Mutating a minibinder against a Populus TF-B3 domain-containing protein

The target is a TF-B3 domain-containing protein from Populus.

Target sequence: MATVLIRKPLTFTDINYCLSYPARTLCEFPMVEGQTAIWFQARDLTGKVWNFELSIRPCGYPKPVIRGDWLNYVREKGLTVRDVIVLTREQDIQNGETYHVKVEPDLELTL

Starting binder: MHKPNPFGMKLLLRFMLIRAKKIRDKLRNPEGFYAISLEEVLEDLKDMKEDVAEMKEYVATGGLGEDDVKEFKELFEELEEVMKEILEELRKR

This is the structural model for those sequences.
Amino acid sequence: MATVLIRKPLTFTDINYCLSYPARTLCEFPMVEGQTAIWFQARDLTGKVWNFELSIRPCGYPKPVIRGDWLNYVREKGLTVRDVIVLTREQDIQNGETYHVKVEPDLELTL
Amino acid sequence: MHKPNPFGMKLLLRFMLIRAKKIRDKLRNPEGFYAISLEEVLEDLKDMKEDVAEMKEYVATGGLGEDDVKEFKELFEELEEVMKEILEELRKR
Repeated sequence: MATVLIRKPLTFTDINYCLSYPARTLCEFPMVEGQTAIWFQARDLTGKVWNFELSIRPCGYPKPVIRGDWLNYVREKGLTVRDVIVLTREQDIQNGETYHVKVEPDLELTL
Repeated sequence: MHKPNPFGMKLLLRFMLIRAKKIRDKLRNPEGFYAISLEEVLEDLKDMKEDVAEMKEYVATGGLGEDDVKEFKELFEELEEVMKEILEELRKR
């Protein structure tokens, strides 16, 4: 079963600093009471694994953001403003929850 | 089966509430007025309104337990009341 966590066009801030995470799907992460951050692994279409951190900061305007390997992913994939980032979570009987990241429209890889 | 985890969204709401109360208290304190920009307050209120709407849509899906839904509704009401108080303070200026 696949759940879409993010599907949005990237902004200047997203590609230069950190990826804003929508509040709408925040309950889909297994946060522990009292924790402000959780690490997770996301696999891209080539099979490469990226270590992302979801965090919610207590200072300034509190915005959920993805950090960790995010900017490395942006650079390696050559992402620009308006590229559509898609992050999904799947339930895998053997591996449990797995996370997947891709960019739309990557039609050549999806064929 | 995957089960929604309410702790992240509750944490976000609690941080938003703390932020809103700080803004309100600064606006009510004459010395604190110069420590905060009107543009920043209006931007935060816009972001809070948008984030609350997104969270309300999720809570309405029925995937959360009844106790969690009740707690979220209480947090939304408290936050929205503080946001109204901020707007009232802005009108006094």

All structures and binding effects here are computational predictions rather than laboratory measurements.

Following p.Phe7Tyr + p.Asp44Glu + p.Asp51Glu in trial 1, the target was predicted to be bound worse than by the template (the best design so far, here the starting binder). Tyr7 kept the target's Met31 and Glu33 but lost Val32. Both longer acids on helix 3 still reached target Tyr61, yet binder Glu54 lost its hydrogen bonds to the backbone of target Ala23 and Arg24, which may have been the greater cost.

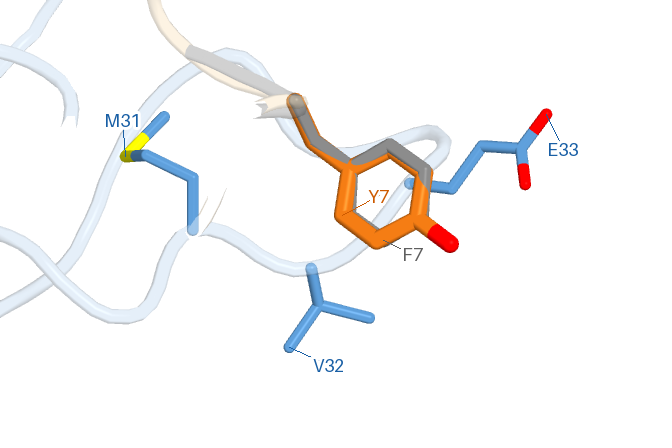
The p.Phe7Tyr site beside target Met31, Val32 and Glu33, with the old side chain gray, the new one orange and target residues blue. Dashes in these pictures mark polar contacts in a single prediction; the description keeps to bonds found in a majority of the models.

In trial 2, p.Asn5Ser + p.Phe15Met + p.Arg19Tyr improved predicted target engagement. Ser5, in the binder's opening loop, kept the hydrogen bonds to the backbone of target Cys27 and Met31. On helix 1, Met15 retained Ile56 and Pro62 but gave up Thr36, Arg57 and Pro58, while Tyr19 added Tyr61 to the Gly60 and Pro62 contacts of arginine. An aromatic ring plausibly suited that target loop. All three mutations entered the template.

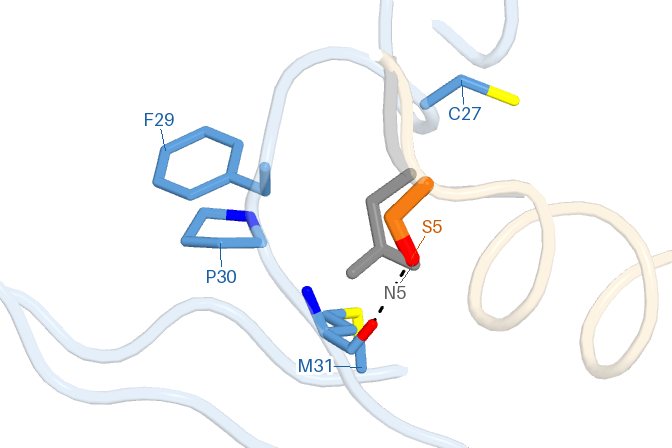
The p.Asn5Ser site with target Cys27, Phe29, Pro30 and Met31.

Trial 3, p.Met15Lys + p.Met16Lys + p.Tyr58Phe, rendered the modelled binder less sticky toward the target. Lys15 still lay against target Ile56 and Pro62, and Lys16 hydrogen-bonded to Tyr61 and the Pro62 backbone, but charges on this nonpolar patch were probably costly to desolvate. Phe58, lacking a hydroxyl, lost the hydrogen bond to target Glu28.

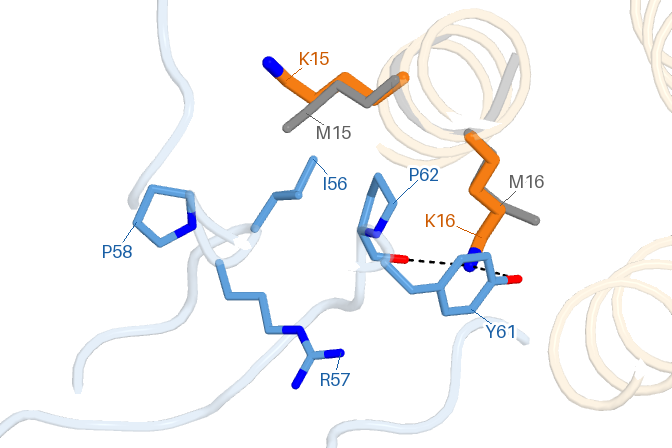
The p.Met15Lys and p.Met16Lys sites with target Ile56, Arg57, Pro58, Tyr61 and Pro62.

After p.His2Asp + p.Gly8Asp + p.Met15Lys in trial 4, predicted binding was far worse than the template's. The variant could not be placed on the target with confidence, so its contacts were unknown. His2 had hydrogen-bonded to the target's Glu28 backbone, Arg89 and Glu97, and Gly8 had sat near Leu26, Met31 and Ile56. Acids could have been unwelcome at either site, beside a glutamate or among hydrophobic residues.

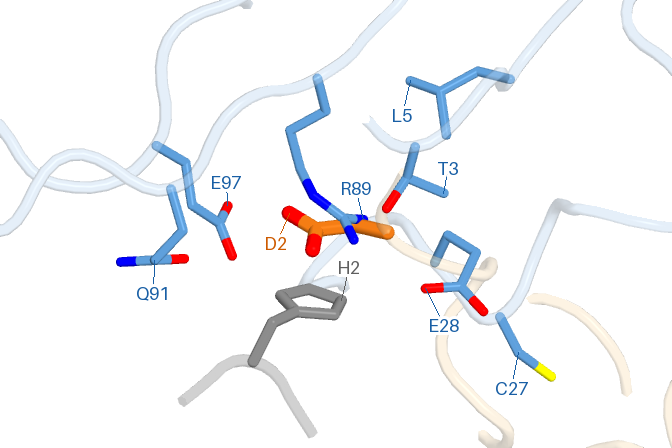
The p.His2Asp site, with the variant laid onto the earlier pose, near target Glu28, Arg89, Gln91 and Glu97.

The computed effect of p.Leu11Ala + p.Met16Ile + p.Lys26Glu, trial 5, was reduced engagement. Ala11 was too short to reach target Thr36 and Ile56 as leucine had, and binder Tyr58 lost its bond to Glu28. Ile16 added target Tyr61 to its Pro62 contact, while binder position 26 stayed off the interface. The shortened side chain at 11 seemed the likeliest culprit.

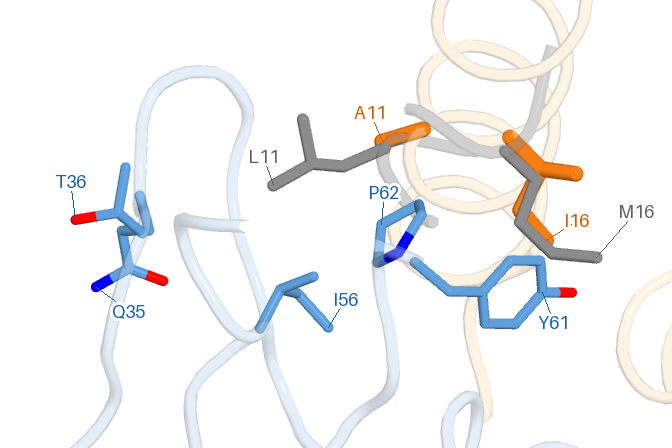
The p.Met16Ile and p.Leu11Ala sites with target Gln35, Thr36, Ile56, Tyr61 and Pro62.

In trial 6, p.Tyr19Ile + p.Asp51Glu + p.Glu57Gln made the binder much less sticky in the prediction. Ile19 only grazed the target loop that tyrosine had covered, and Glu51 lost the hydrogen bond to Tyr61. Neutral Gln57 still touched target Arg24 but could not form the salt bridge. Three attachment points had weakened together.

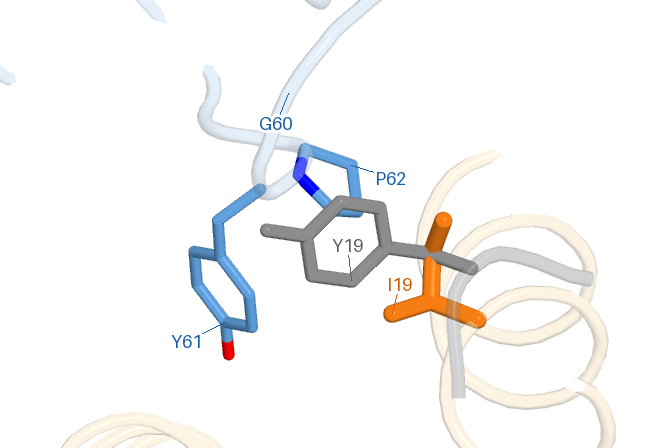
The p.Tyr19Ile site with target Gly60, Tyr61 and Pro62.

Following p.Met16Ile + p.Glu43Gln + p.Glu50Arg in trial 7, the target was predicted to be bound better than by the template. Ile16 again packed against target Tyr61 and Pro62, this time with binder Leu11 intact, and binder Asp51 gained packing on Tyr61. Gln43 made no lasting contact and Arg50 only brushed Tyr61. Snugger enclosure of that ring may have helped, as may shedding negative charge. This variant became the template.

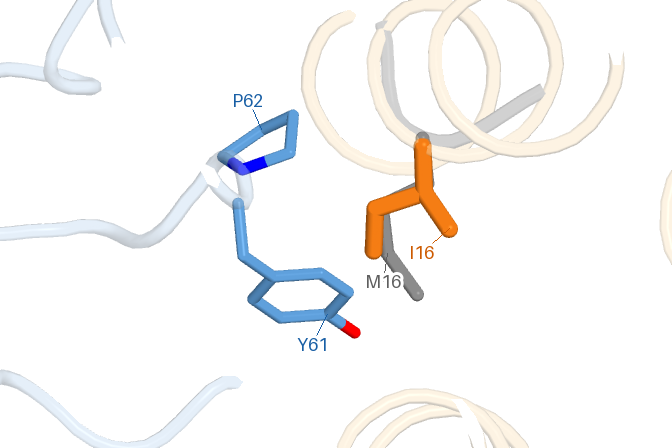
The p.Met16Ile site with target Tyr61 and Pro62.

Trial 8, p.Phe7Ile + p.Ile16Leu + p.Met48His, reduced modelled engagement. Each new side chain kept its predecessor's target partners: Met31 through Glu33 for Ile7, Tyr61 and Pro62 for Leu16, and Tyr61 for His48. Those contacts did not explain the result, though elsewhere binder Asp51 lost packing on Ala23 and Tyr61, and Glu57 lost its salt bridge to Arg24.

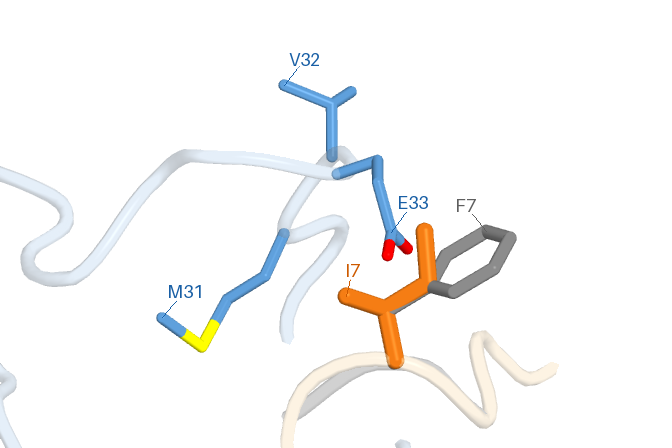
The p.Phe7Ile site with target Met31, Val32 and Glu33.

With p.Asp44Glu + p.Glu57Arg + p.Tyr58Trp, trial 9 gave a binder predicted to be far less sticky. Glu44 still packed on target Tyr61, but Arg57 replaced the salt bridge to Arg24 with a like charge and made no lasting contact. Trp58 kept target Cys27 while losing both packing and hydrogen bonding with Glu28. The end of helix 3 had apparently lost its polar grip.

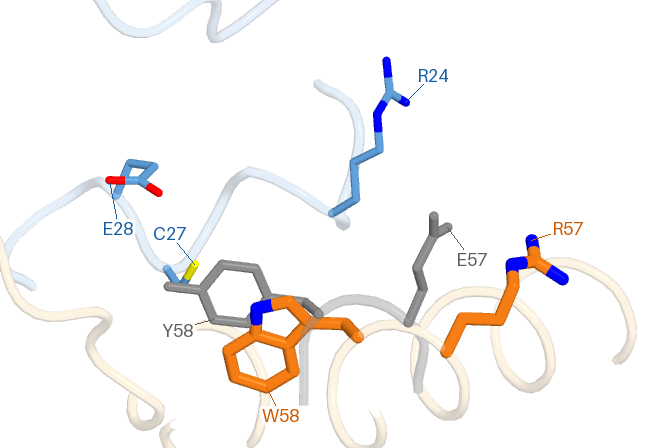
The p.Tyr58Trp and p.Glu57Arg sites with target Arg24, Cys27 and Glu28.

After p.Ser5Ile + p.Gly8Phe + p.Tyr58Thr in trial 10, the target was expected to be bound far worse. Phe8 reached a broad patch including target Leu26, Met31, Ile38 and Ile56. However, Ile5 lost serine's hydrogen bonds, Thr58 traded Glu28 for the Arg24 backbone, and binder His2 let go of Arg89 and Glu97. The added packing did not compensate, and its bulk may have displaced the opening loop.

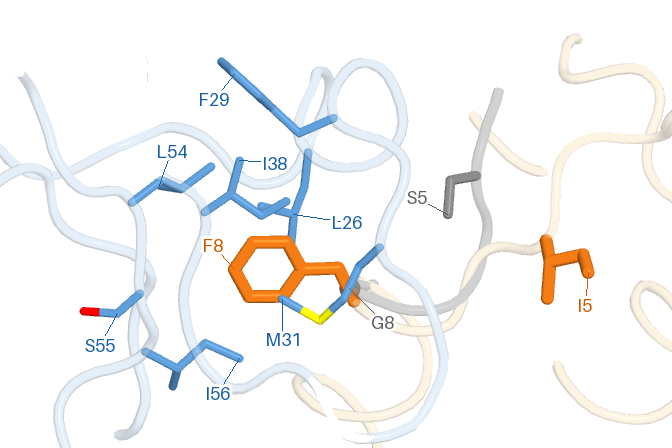
The p.Gly8Phe and p.Ser5Ile sites with target Leu26, Phe29, Met31, Ile38, Leu54, Ser55 and Ile56.

In trial 11, p.Phe7Leu + p.Arg50Asn + p.Glu57Lys sharply reduced computed engagement. Leu7 kept phenylalanine's partners, Asn50 lost a marginal touch on target Tyr61, and binder Ser5 lost its bond to the Met31 backbone. Lys57 gave up the salt bridge to target Arg24, adding to the evidence that this position preferred an acid.

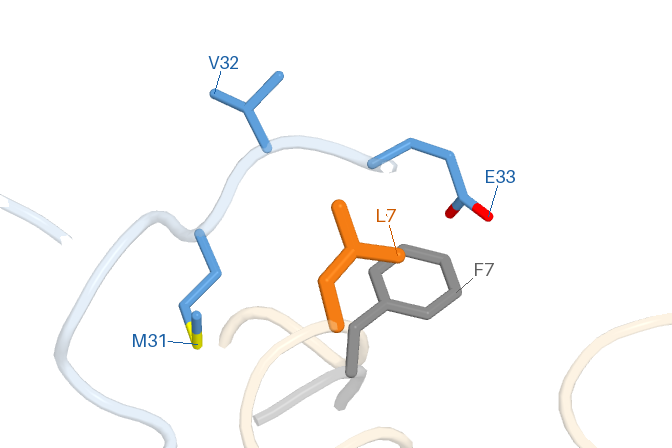
The p.Phe7Leu site with target Met31, Val32 and Glu33.

Trial 12, p.His2Ala + p.Met9Phe + p.Leu12Phe, left the modelled binder less sticky. Ala2 could not hydrogen-bond to target Arg89 and Glu97. Phe9 added Leu26 to its Cys27 contact, and Phe12 kept all of leucine's partners. Binder Ile16 lost target Pro62, however, and Met48 lost its backbone bond to Tyr61, perhaps because the larger rings shifted the helices.

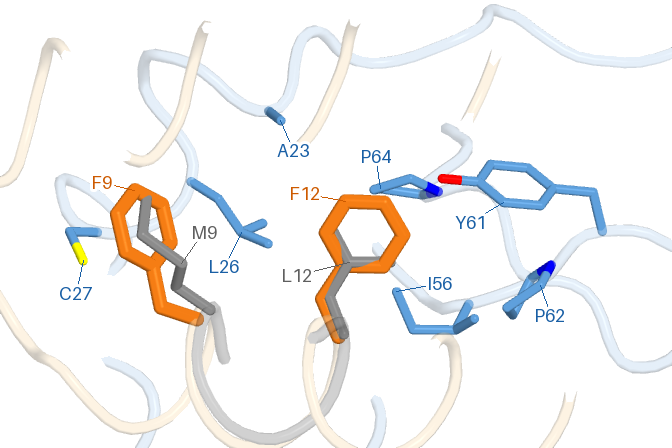
The p.Leu12Phe and p.Met9Phe sites with target Ala23, Leu26, Cys27, Ile56, Tyr61, Pro62 and Pro64.

Following p.His2Glu + p.Ser5Asp + p.Tyr58Trp in trial 13, predicted binding fell far below the template's. Glu2 lost target Arg89 and Glu97, Asp5 merely skimmed Met31, and Trp58 again missed Glu28. Acids in the opening loop may have been repelled by the target's nearby glutamates.

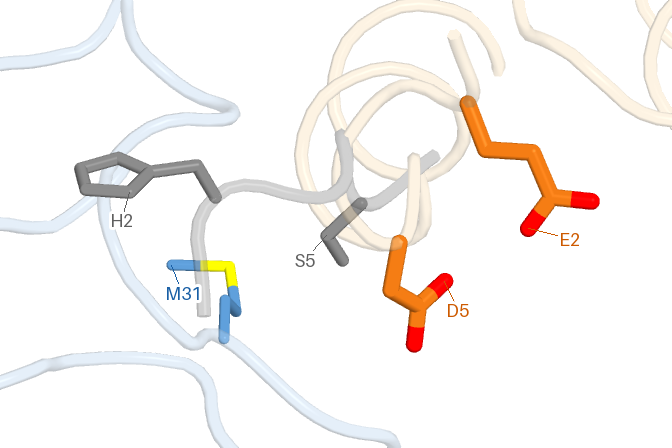
The p.His2Glu and p.Ser5Asp sites with target Met31, the old binder laid onto the new pose.

The predicted effect of p.Gly8Ser + p.Met9Val + p.Glu54Arg, trial 14, was greatly reduced engagement. Ser8 gained a hydrogen bond to the target's Leu26 backbone, but the shorter Val9 hardly reached Cys27. Arg54 lost glutamate's salt bridge to Arg24 and its bonds to the Ala23 and Arg24 backbone. A carboxylate can accept hydrogen bonds from backbone amides, whereas arginine's side chain cannot.

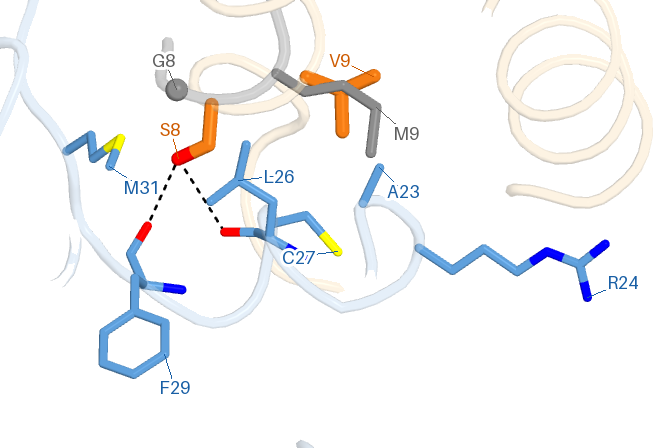
The p.Gly8Ser and p.Met9Val sites with target Ala23, Arg24, Leu26, Cys27, Phe29 and Met31.

In trial 15, p.Ser5Asn + p.Ile16Met + p.Arg50Glu, all returns to starting residues, rendered the binder much less sticky in the model. Asn5 and Met16 kept the template's contacts, and Glu50 lost only a faint one with target Tyr61. Binder Asp51 and Glu54 also loosened around Ala23, but the contacts hardly accounted for so large a drop.

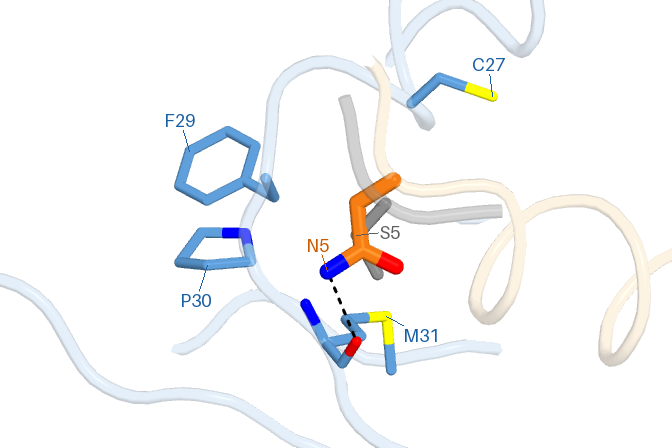
The p.Ser5Asn site with target Cys27, Phe29, Pro30 and Met31.

After p.Met1His + p.His2Ser + p.Ser5Ile in trial 16, the target was predicted to be bound far worse. None of the new residues held a steady contact, so the bonds to target Arg89, Glu97, Cys27 and Met31 were gone. Binder Met9 also lost Cys27, suggesting that the opening loop had helped seat helix 1.

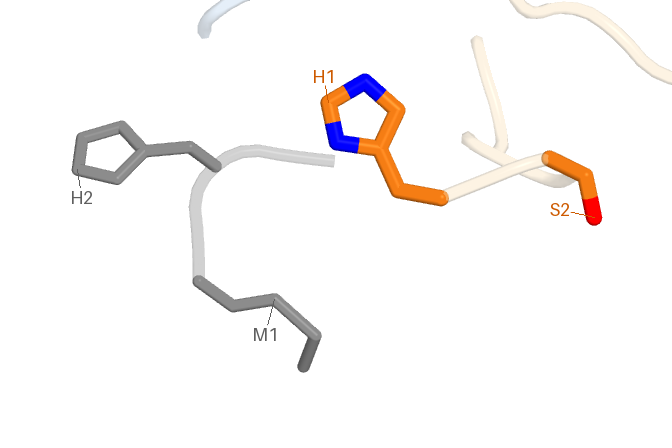
The p.His2Ser and p.Met1His sites, the old binder laid onto the new pose, with no target residue close enough to draw.

Trial 17, p.Pro6Ala + p.Leu12Ile + p.Glu54Arg, strongly reduced computed engagement. Ala6 lost a light touch on target Cys27, and the beta-branched Ile12 kept Leu26, Ile56 and Pro64 but missed Ala23 and Pro62. Arg54 again made no lasting contact, and binder His2 lost its hydrogen bonds. The repeated charge reversal facing target Arg24 was a likely contributor.

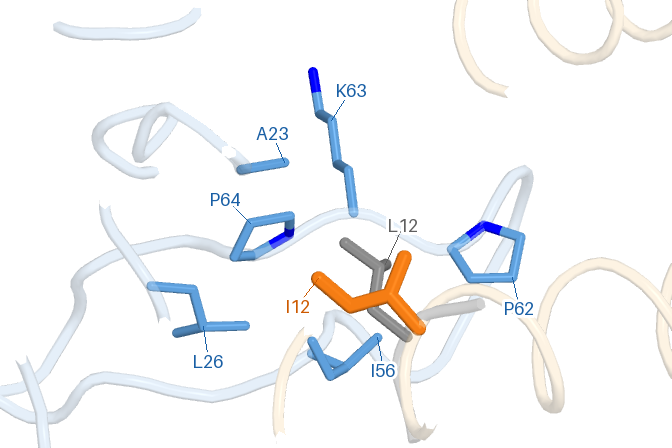
The p.Leu12Ile site with target Ala23, Leu26, Ile56, Pro62, Lys63 and Pro64.

The best design overall came from trial 7. It carried p.Asn5Ser + p.Phe15Met + p.Met16Ile + p.Arg19Tyr + p.Glu43Gln + p.Glu50Arg, and was predicted to bind better than the starting binder, with a confidently modelled interface.

Final binder: MHKPSPFGMKLLLRMILIYAKKIRDKLRNPEGFYAISLEEVLQDLKDMKRDVAEMKEYVATGGLGEDDVKEFKELFEELEEVMKEILEELRKR

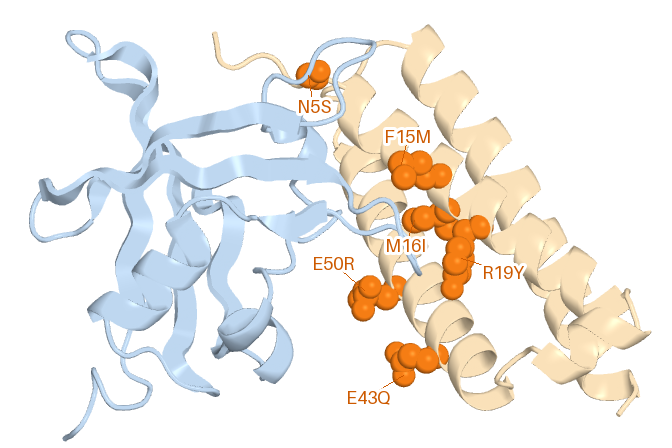
The final complex, with the target pale blue, the binder pale orange and side chains that differ from the start as orange spheres.

Because mutations always came in groups, individual preferences remained inferences. In the binder's opening loop, the predictions favored His2 for hydrogen bonding to target Arg89 and Glu97, and a small, neutral, polar Ser5 against the Cys27 and Met31 backbone. Along helix 1 they favored a hydrophobic face: Phe7 on target Met31 through Glu33, Met9 on Cys27, Leu11 and Leu12 around Ile56, and Met15, Ile16 and aromatic Tyr19 around Pro62, with glycine kept at position 8.

On helix 3, they favored Asp44, Asp47, Met48 and Asp51 around target Tyr61 with Arg50 nearby, acidic Glu54 and Glu57 facing Arg24, and the hydroxyl of Tyr58 for Glu28. They argued against positive charges opposite Arg24, acids in the opening loop, lysines on the hydrophobic face, shortening Leu11, and extra bulk that came at the expense of existing hydrogen bonds.